# Single substitutions in a minibinder against CrgA

Target, the HTH-type transcriptional regulator CrgA: MKTTIDELLAFAAVVDTGSITAAAEHLGLTVSATSRTLSRLEEKLQTTLLRRTTRRLELTEEGAAFLQHARAILSMMDEAEEQMAARRMRPFGRLRVDAATPFMLHVIVPLVEGFRLRYPEVELELNSNEGIIDLIEKRTDVAFRIGALKDSTLHARPIGTSRIRVLASPDYLQRHGTPTKVEQLAGHALLGFTQPDSLNDWPLRDNDGDTVHIKPTIASSSGETLRSLALAGQGIVCLSDFMTRADRQAGRLVPLFARQTLDVRQSINAVYYRNTALASRITCFVDHVVGVLGSKPFDEQT

Starting minibinder, 69 residues: RDLTAEELQREIREEFRDYRNYRDARVWRENGRLMIELRKRDGERRRAFTRRVNRDQLPRVLFQIFLYL

Computed backbone of the complex, before any changes:
Amino acid sequence: MKTTIDELLAFAAVVDTGSITAAAEHLGLTVSATSRTLSRLEEKLQTTLLRRTTRRLELTEEGAAFLQHARAILSMMDEAEEQMAARRMRPFGRLRVDAATPFMLHVIVPLVEGFRLRYPEVELELNSNEGIIDLIEKRTDVAFRIGALKDSTLHARPIGTSRIRVLASPDYLQRHGTPTKVEQLAGHALLGFTQPDSLNDWPLRDNDGDTVHIKPTIASSSGETLRSLALAGQGIVCLSDFMTRADRQAGRLVPLFARQTLDVRQSINAVYYRNTALASRITCFVDHVVGVLGSKPFDEQT
Amino acid sequence: RDLTAEELQREIREEFRDYRNYRDARVWRENGRLMIELRKRDGERRRAFTRRVNRDQLPRVLFQIFLYL
């Protein structure tokens, strides 16, 4: 066996990032070391795997074929190492988790007791960062991202999808009437977002299309604030299932327009840097979240 | 070995120029820190800092920035 795992890592990273500079960053190496490692791999295989054009790297046909093998080998090594770590060493140390406030409160916090009982040596730090952070000293280990991810999913693990629904409190509906037709929303108090404007596109089918853009009567930058306003009977809101489940189950928020509401969903992913010294506590936490939530975690139960 | 503010700014702009939510990045020195400001396409601004970034640390810094996009 001529090639080394470091050579496969360098090759895959250059392909995945599109540049030697970004690959070196990913690997924690210098650009020159990464370039030399890649050159050694090509020398050992007596094959050109990557061809530089003007400012871009392109896979050769041989590079594309070898990449499939390299990725399979690296995946098997990662799996083996994770299994051995899980058997021999309990995770410990500080784990910094970032999530938007609604996801933190309604999804992560309820899972914390079970995680702490199982992994008592892990020191959880839960942040909904809105201020200036130190990228080195206070770095986030795992973030839960809500919304579409770009094709850089190499650092992401799917958690689930969460449907968005139009909701109001029974108290609001008793005082103001229950709208049964989408056009009747114009006569109601609407709770919406200040930014981005696309969050005010409600997934309602009407005569003109599959989306209704609302003009908020009350606007907030925070979905948690909008949830509280709706619970206080201040209007009609459109929010994601992951943050309203308990309210819906208790009847404090009721869905509106069931037949006219399209199945529009928010994707939710755990994002982390896989090949760090922190990997076991990160993967144990993400596995715990996935394990407790199950395969369709935010779907309506029957 | 340490990146200047201009070099770090260039690295961030090159790394994220094709990211859907990325609009711009500014890096400057302030009070012994490298200050980083990201502007997203939706108008949101996010700020972060670090003391120094060398080439070995750059991958981790770019990943942390990615988490904010």
């Amino acid at each position: 066996m001529k090639t080394t795992i470091d050579e496969l890592l360098a090759f895959a990273a250059v392909v995945d990032t599109g540049s030697i500079t970004a690959a070196a960053e990913h690997l924690g190496l210098t650009v020159s070391a990464t370039s030399r490692t890649l050159s050694r791999l090509e020398e050992k295989l007596q094959t050109t795997l990557l061809r530089r054009t003007t400012r871009r790297l392109e896979l050769t046909e041989e590079g594309a074929a070898f990449l499939q093998h390299a990725r399979a080998i690296l995946s098997m090594m990662d799996e083996a190492e994770e299994q051995m770590a899980a058997r021999r060493m309990r995770p410990f140390g500080r784990l910094r988790v970032d999530a938007a406030t609604p996801f933190m409160l309604h999804v992560i916090v309820p899972l914390v007791e079970g995680f702490r009982l199982r992994y008592p040596e892990v020191e959880l730090e839960l942040n909904s960062n809105e201020g200036i952070i130190d990228l080195i000293e206070k770095r986030t280990d795992v973030a839960f991202r809500i919304g579409a991810l770009k094709d850089s999913t190499l650092h992401a693990r799917p958690i689930g999808t969460s449907r968005i629904r139009v909701l109001a409190s029974p108290d609001y509906l008793q005082r103001h009437g229950t709208p049964t037709k989408v056009e009747q929303l114009a006569g109601h108090a609407l709770l919406g977002f200040t930014q981005p404007d696309s969050l005010n596109d409600w997934p309602l089918r009407d005569n003109d299309g599959d989306t209704v853009h609302i003009k908020p009567t009350i606007a907030s930058s925070s979905g948690e604030t909008l949830r509280s306003l709706a619970l206080a009977g201040q209007g009609i809101v459109c929010l994601s299932d992951f943050m309203t489940r308990a309210d819906r189950q208790a009847g404090r928020l009721v869905p509106l327009f069931a037949r006219q509401t399209l199945d529009v969903r928010q994707s939710i992913n755990a994002v982390y840097y896989r090949n760090t010294a922190l990997a076991s506590r990160i993967t144990c936490f993400v596995d715990h979240v996935v394990g407790v939530l199950g395969s369709k975690p935010f779907d309506e139960q029957t | 070995r340490d990146l200047t503010a201009e070099e770090l700014q260039r690295e961030i702009r090159e790394e994220f120029r094709d990211y859907r939510n990325y609009r711009d990045a500014r890096v400057w020195r302030e009070n012994g820190r490298l200050m980083i400001e990201l502007r997203k396409r939706d108008g949101e601004r996010r700020r972060a800092f670090t003391r120094r970034v060398n080439r070995d640390q750059l991958p981790r810094v770019l990943f942390q920035i990615f988490l904010y996009l």

The site centred on a CrgA loop containing the hydrophobic residues Ile132, Ile133, Leu135 and Ile136. Strand 3 of the binder ran along this loop and paired with its backbone. Helix 2 of the binder lay against the same loop and extended over target Arg139, Thr140 and the strand residues Val271 to Tyr273. All structures and binding outcomes described here were computed, and none was measured.

## Helices and strand 3

The substitution Q64R replaced a helix 2 glutamine that lay against target Leu135, Arg139 and Thr140 and hydrogen-bonded to the Thr140 backbone. With Q64R, the modelled complex seemed more loosely bound, and the starting design remained the parent sequence. The binder shifted, and Arg64 bonded to target Thr140 and the Lys138 backbone. Helix 2 gained some packing, but binder Arg46 lost its bond to the backbone of target Asn129. A longer, positive side chain probably fitted poorly beside target Arg139.

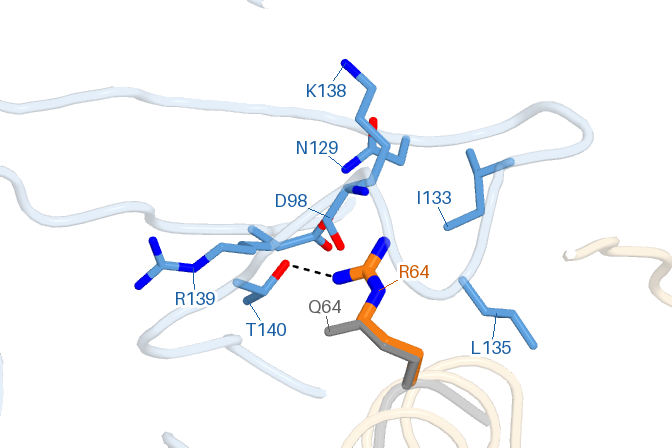
Q64R is shown with the old side chain in gray, the new one in orange and target residues, including Leu135, Lys138, Arg139 and Thr140, in blue. Throughout, dashed lines are the polar contacts of just the one model drawn; the text goes by what most predictions agree on, which may be fewer bonds.

E11S altered a helix 1 glutamate that had no persistent contact with CrgA. For this variant, binding was expected to hold, and the parent sequence was retained. Ser11 made no lasting contact either, which suggested that the charge at this position mattered little to the interface.

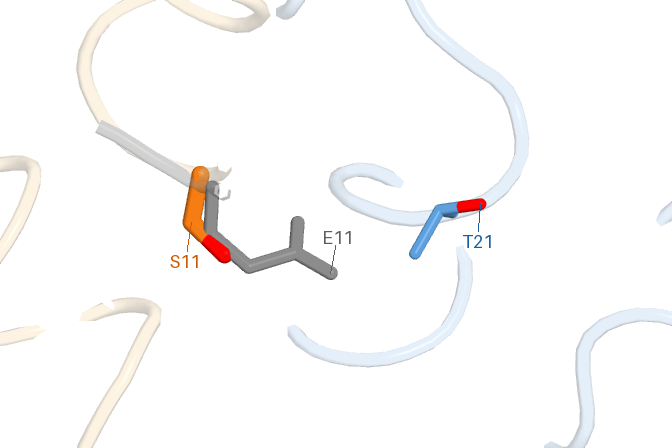
E11S is shown with target Thr21.

F49Y added a hydroxyl to a strand 3 phenylalanine that rested on target Ile132, Ile133 and Asp134 and formed main-chain hydrogen bonds with Ile133 and Leu135. As modelled, it appeared to leave binding unaffected, and it was not carried forward. Tyr49 reproduced all of these contacts, so the shared ring and backbone probably did the work.

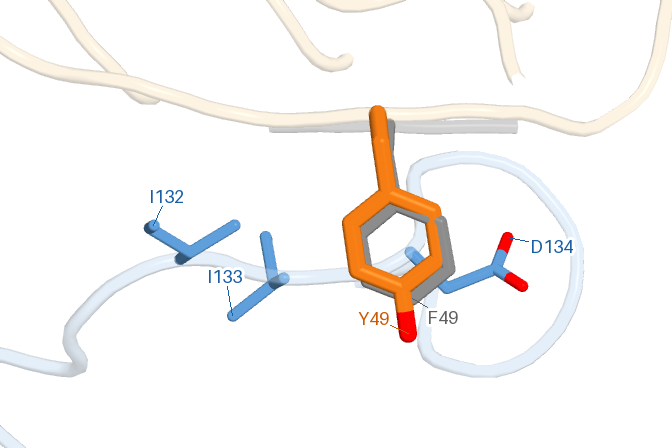
F49Y is shown beside target Ile132, Ile133 and Asp134.

R60M removed a helix 2 arginine whose positive charge sat close to that of target Arg139. The variant was expected to bind more tightly than the parent sequence, and took its place. Met60 packed against target Arg139 and Tyr273, and binder Pro59 also reached Tyr273. Hydrogen bonds from binder Arg46 to target Asn129 and from binder Leu69 to target Arg145 were lost. Exchanging charge repulsion for nonpolar packing apparently outweighed those losses, as methionine can lie against both an aromatic ring and the hydrocarbon part of an arginine.

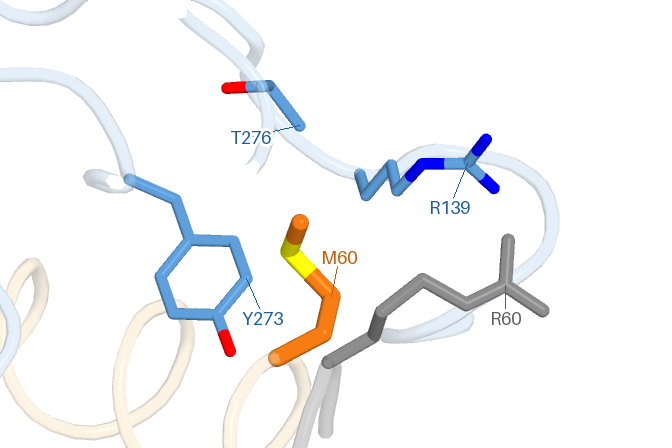
R60M is shown with target Arg139, Tyr273 and Thr276.

F49Y was then applied to the parent sequence carrying R60M, in which Phe49 still lay along target Ile132 to Leu135. Predicted binding after the substitution was about the same, and phenylalanine stayed. Tyrosine again preserved the packing and backbone pairing, with no evident role for its hydroxyl.

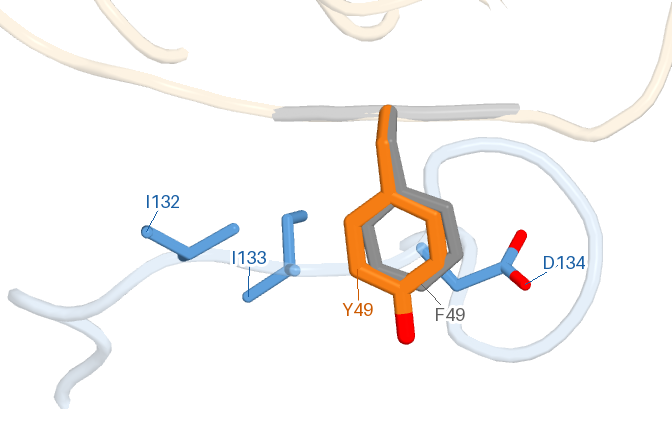
F49Y in the R60M background is shown with target Ile132, Ile133 and Asp134.

## The middle of helix 2

Q64S shortened the glutamine that spanned target Leu135, Arg139 and Thr140. With serine present, the binder's hold was predicted to loosen, and the variant was set aside. Ser64 touched only Leu135, and the bond to the Thr140 backbone disappeared. Binder Leu67 gained contact with target Val271, while binder Pro59 left target Tyr273. Taken with Q64R, this suggested that the position suited a neutral, polar side chain long enough to reach the target backbone.

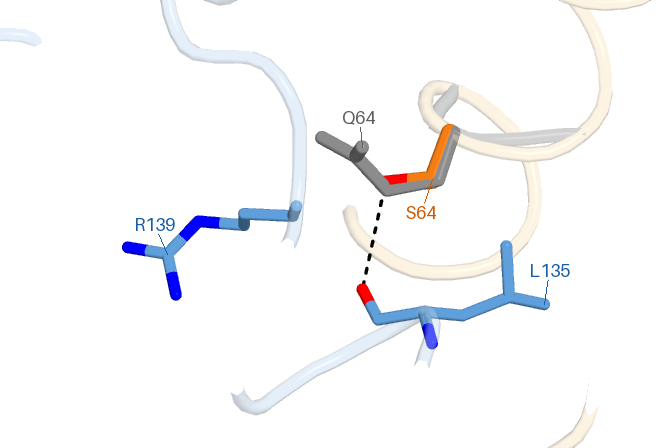
Q64S is shown with target Leu135 and Arg139.

F63R replaced a ring nestled among target Leu154, Val271, Tyr272 and Tyr273. With this substitution, the computed complex seemed more loosely bound, so Phe63 was kept. Arg63 retained only Tyr273, and the binder moved. New contacts formed elsewhere, but binder Pro59 and Met60 came away from target Tyr273, and binder Gln64 no longer packed against target Thr140. This largely hydrophobic patch probably accommodated an aromatic ring better than a flexible, charged chain.

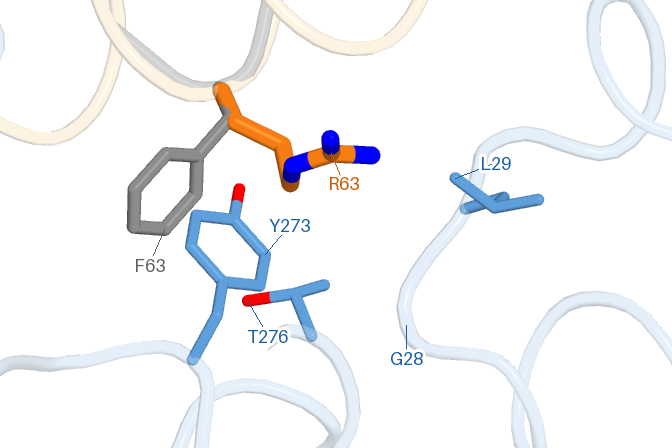
F63R is shown with target Gly28, Leu29, Tyr273 and Thr276.

## Strand 3 and the target loops

A48K lengthened an alanine whose only partner was target Leu135. Binding was expected to hold at about the same level, and the parent sequence did not change. Lys48 lay against target Ile133 and Leu135 and bonded to the Gly131 backbone, while binder Tyr68 gained contacts with target Leu135 and Asn129, including a hydrogen bond to the latter. The cost of immobilising and partly desolvating a lysine may have offset these additions.

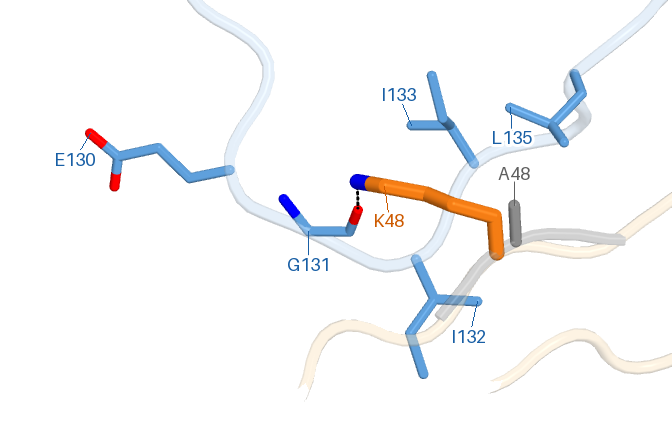
A48K is shown with target Glu130, Gly131, Ile132, Ile133 and Leu135.

A48H placed an imidazole ring at the same position beside target Leu135. In the model it appeared to enhance binding, and R60M+A48H became the parent sequence. His48 contacted target Ile133 and Leu135 and hydrogen-bonded to the Ile133 backbone. Binder Arg46 met target Glu130, and binder Tyr68 again bonded to target Asn129. Because lysine had produced similar packing and the same Tyr68 bond, the advantage more likely came from histidine's rigid, mostly neutral ring or its different backbone partner.

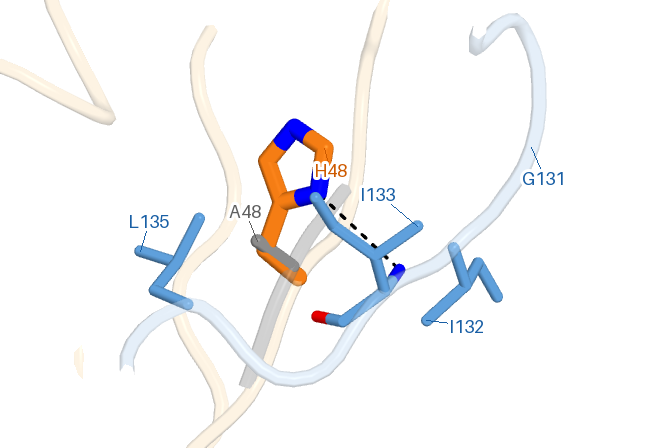
A48H is shown with target Gly131, Ile132, Ile133 and Leu135.

E44N changed a glutamate that only grazed target Gln195. This variant was expected to bind more weakly than the parent sequence and was dropped. Asn44 made fuller contact with Gln195, but binder His48 lost its packing against target Ile133. That indirect loss may have contributed, although the contacts at position 44 did not themselves explain the result.

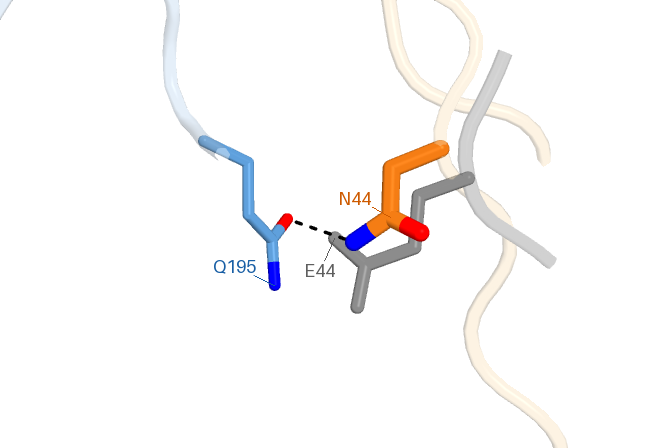
E44N is shown with target Gln195.

R46D reversed the charge of an arginine that, in the current parent sequence, lay against target Glu130 and bonded to the Asn129 backbone. Predicted binding after R46D was far weaker, and Arg46 was retained. The variant could not be placed reliably on CrgA, so its contacts were unknown. A short, negative aspartate would plausibly have fallen short of the backbone and been repelled by Glu130.

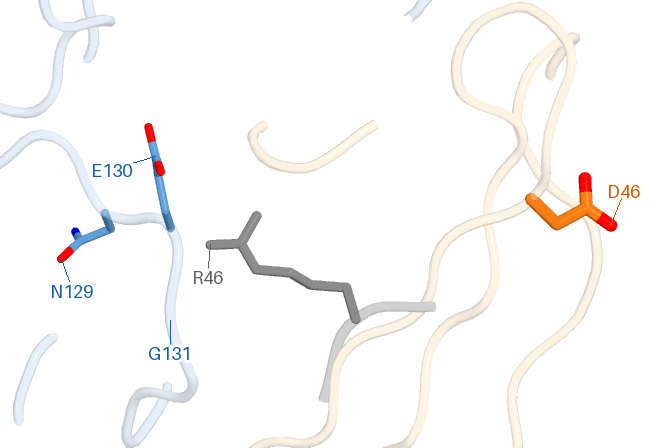
R46D is superimposed on the parent sequence's pose beside target Asn129, Glu130 and Gly131.

T50W introduced a large indole in place of a threonine touching target Ile136. With tryptophan present, the binder's grip was predicted to loosen greatly, and the substitution was discarded. Trp50 contacted target Leu135 and Ile136, but binder Met60 lost its contact with Ile136, and binder Ile65 its contact with Leu135. The bulky ring probably crowded helix 2 away from the surface it shared with strand 3.

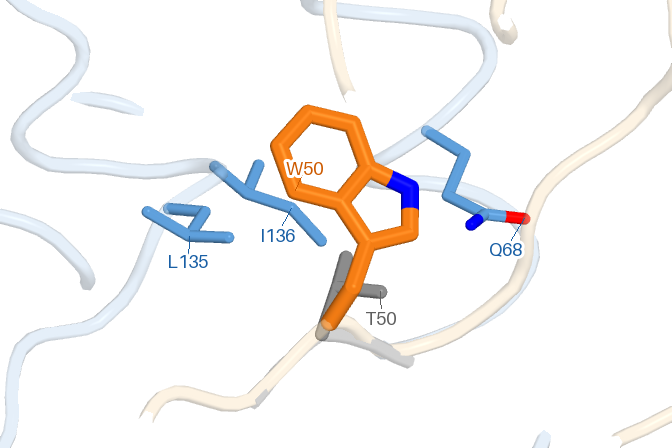
T50W is shown with target Gln68, Leu135 and Ile136.

## A binder loop and the surroundings of target Ile136

R20H altered a binder loop residue with no stable partner on CrgA. With R20H, the modelled complex seemed about as tightly bound, and the parent sequence stood. His20 likewise formed no lasting contact, consistent with a position peripheral to the interface.

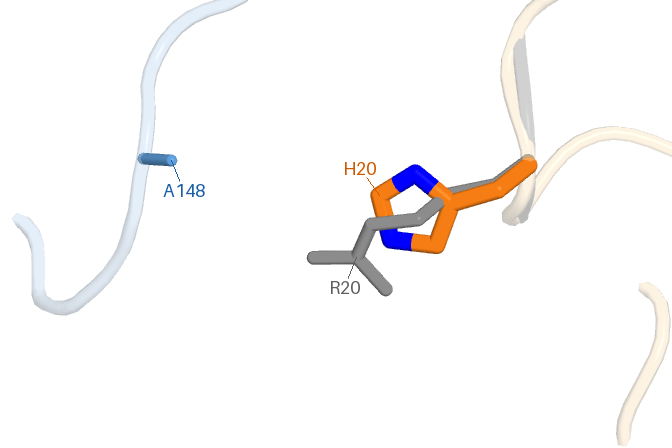
R20H is shown with target Ala148.

T50V exchanged a hydroxyl for a methyl group on the threonine resting against target Ile136. For this variant, binding was expected to rise, and R60M+A48H+T50V became the parent sequence. Val50 touched the same isoleucine, and no new contacts appeared. Valine probably offered a better hydrophobic match while keeping threonine's compact, branched shape, thereby avoiding the crowding inferred for tryptophan.

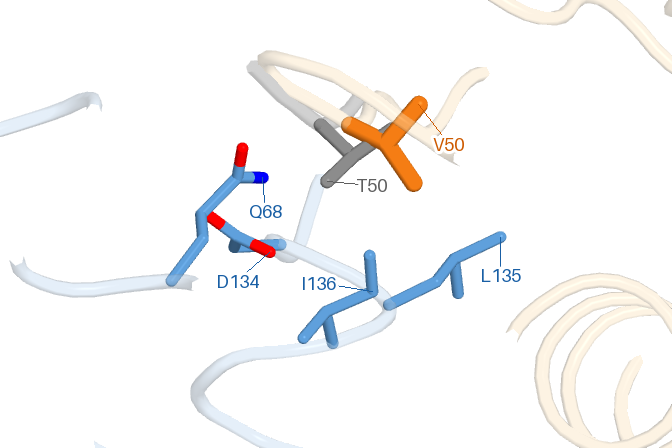
T50V is shown with target Gln68, Asp134, Leu135 and Ile136.

V61K put a lysine in place of the helix 2 valine that also contacted target Ile136. As modelled, it appeared to impair binding severely, and it was not adopted. Lys61 found no steady partner, and the binder shifted. Binder Glu15 and Phe16 gained contacts around target Leu149, Ser152 and Thr153, but binder Arg47 and His48 lost their hold on target Ile132 and Ile133, respectively. A charge facing hydrophobic Ile136 probably unsettled the fit along the whole loop.

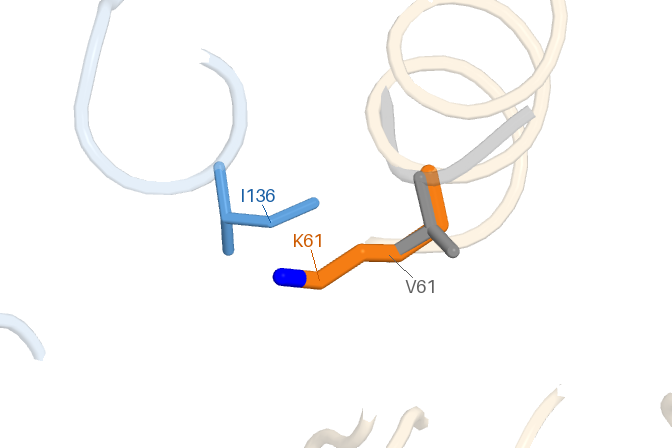
V61K is shown with target Ile136.

## The resulting interface

The best design was R60M+A48H+T50V. Its interface was modelled with confidence, and its predicted binding was far stronger than that of the starting design.

Final sequence: RDLTAEELQREIREEFRDYRNYRDARVWRENGRLMIELRKRDGERRRHFVRRVNRDQLPMVLFQIFLYL

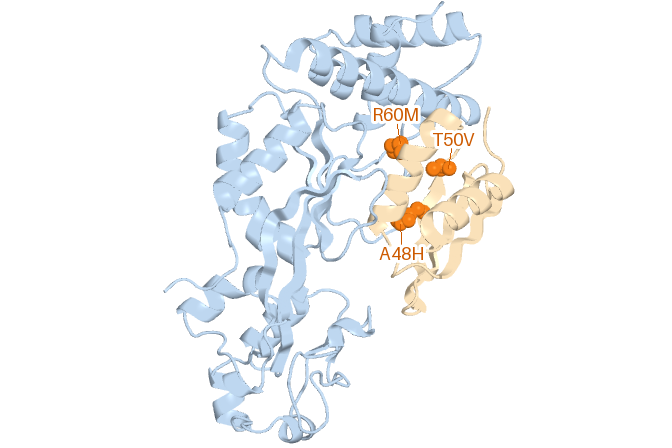
The final complex is shown with CrgA in pale blue, the binder in pale orange and the side chains changed by R60M+A48H+T50V as orange spheres.

The predictions favored a binder that held the CrgA loop from Ile132 to Ile136 with both a strand and a helix. On the binder's strand, they preferred histidine at position 48, which bonded to the target backbone, and a compact hydrophobic valine at 50. Position 49 supplied the backbone pairing and accepted either phenylalanine or tyrosine. Binder Arg46 and Glu44 fared better than their replacements, although Arg46 was not among the final design's contacts.

On the binder's helix, the predictions favored uncharged methionine at 60 beside target Arg139, valine at 61 against Ile136, phenylalanine at 63 on the patch around Tyr273, and glutamine at 64 reaching the Thr140 backbone. They argued against positive charge at any of these four positions, as well as a short side chain at 64, an acidic one at 46 and a bulky one at 50. Extra contacts alone did not ensure stronger predicted binding, particularly when they came at the expense of packing on the target's hydrophobic loop.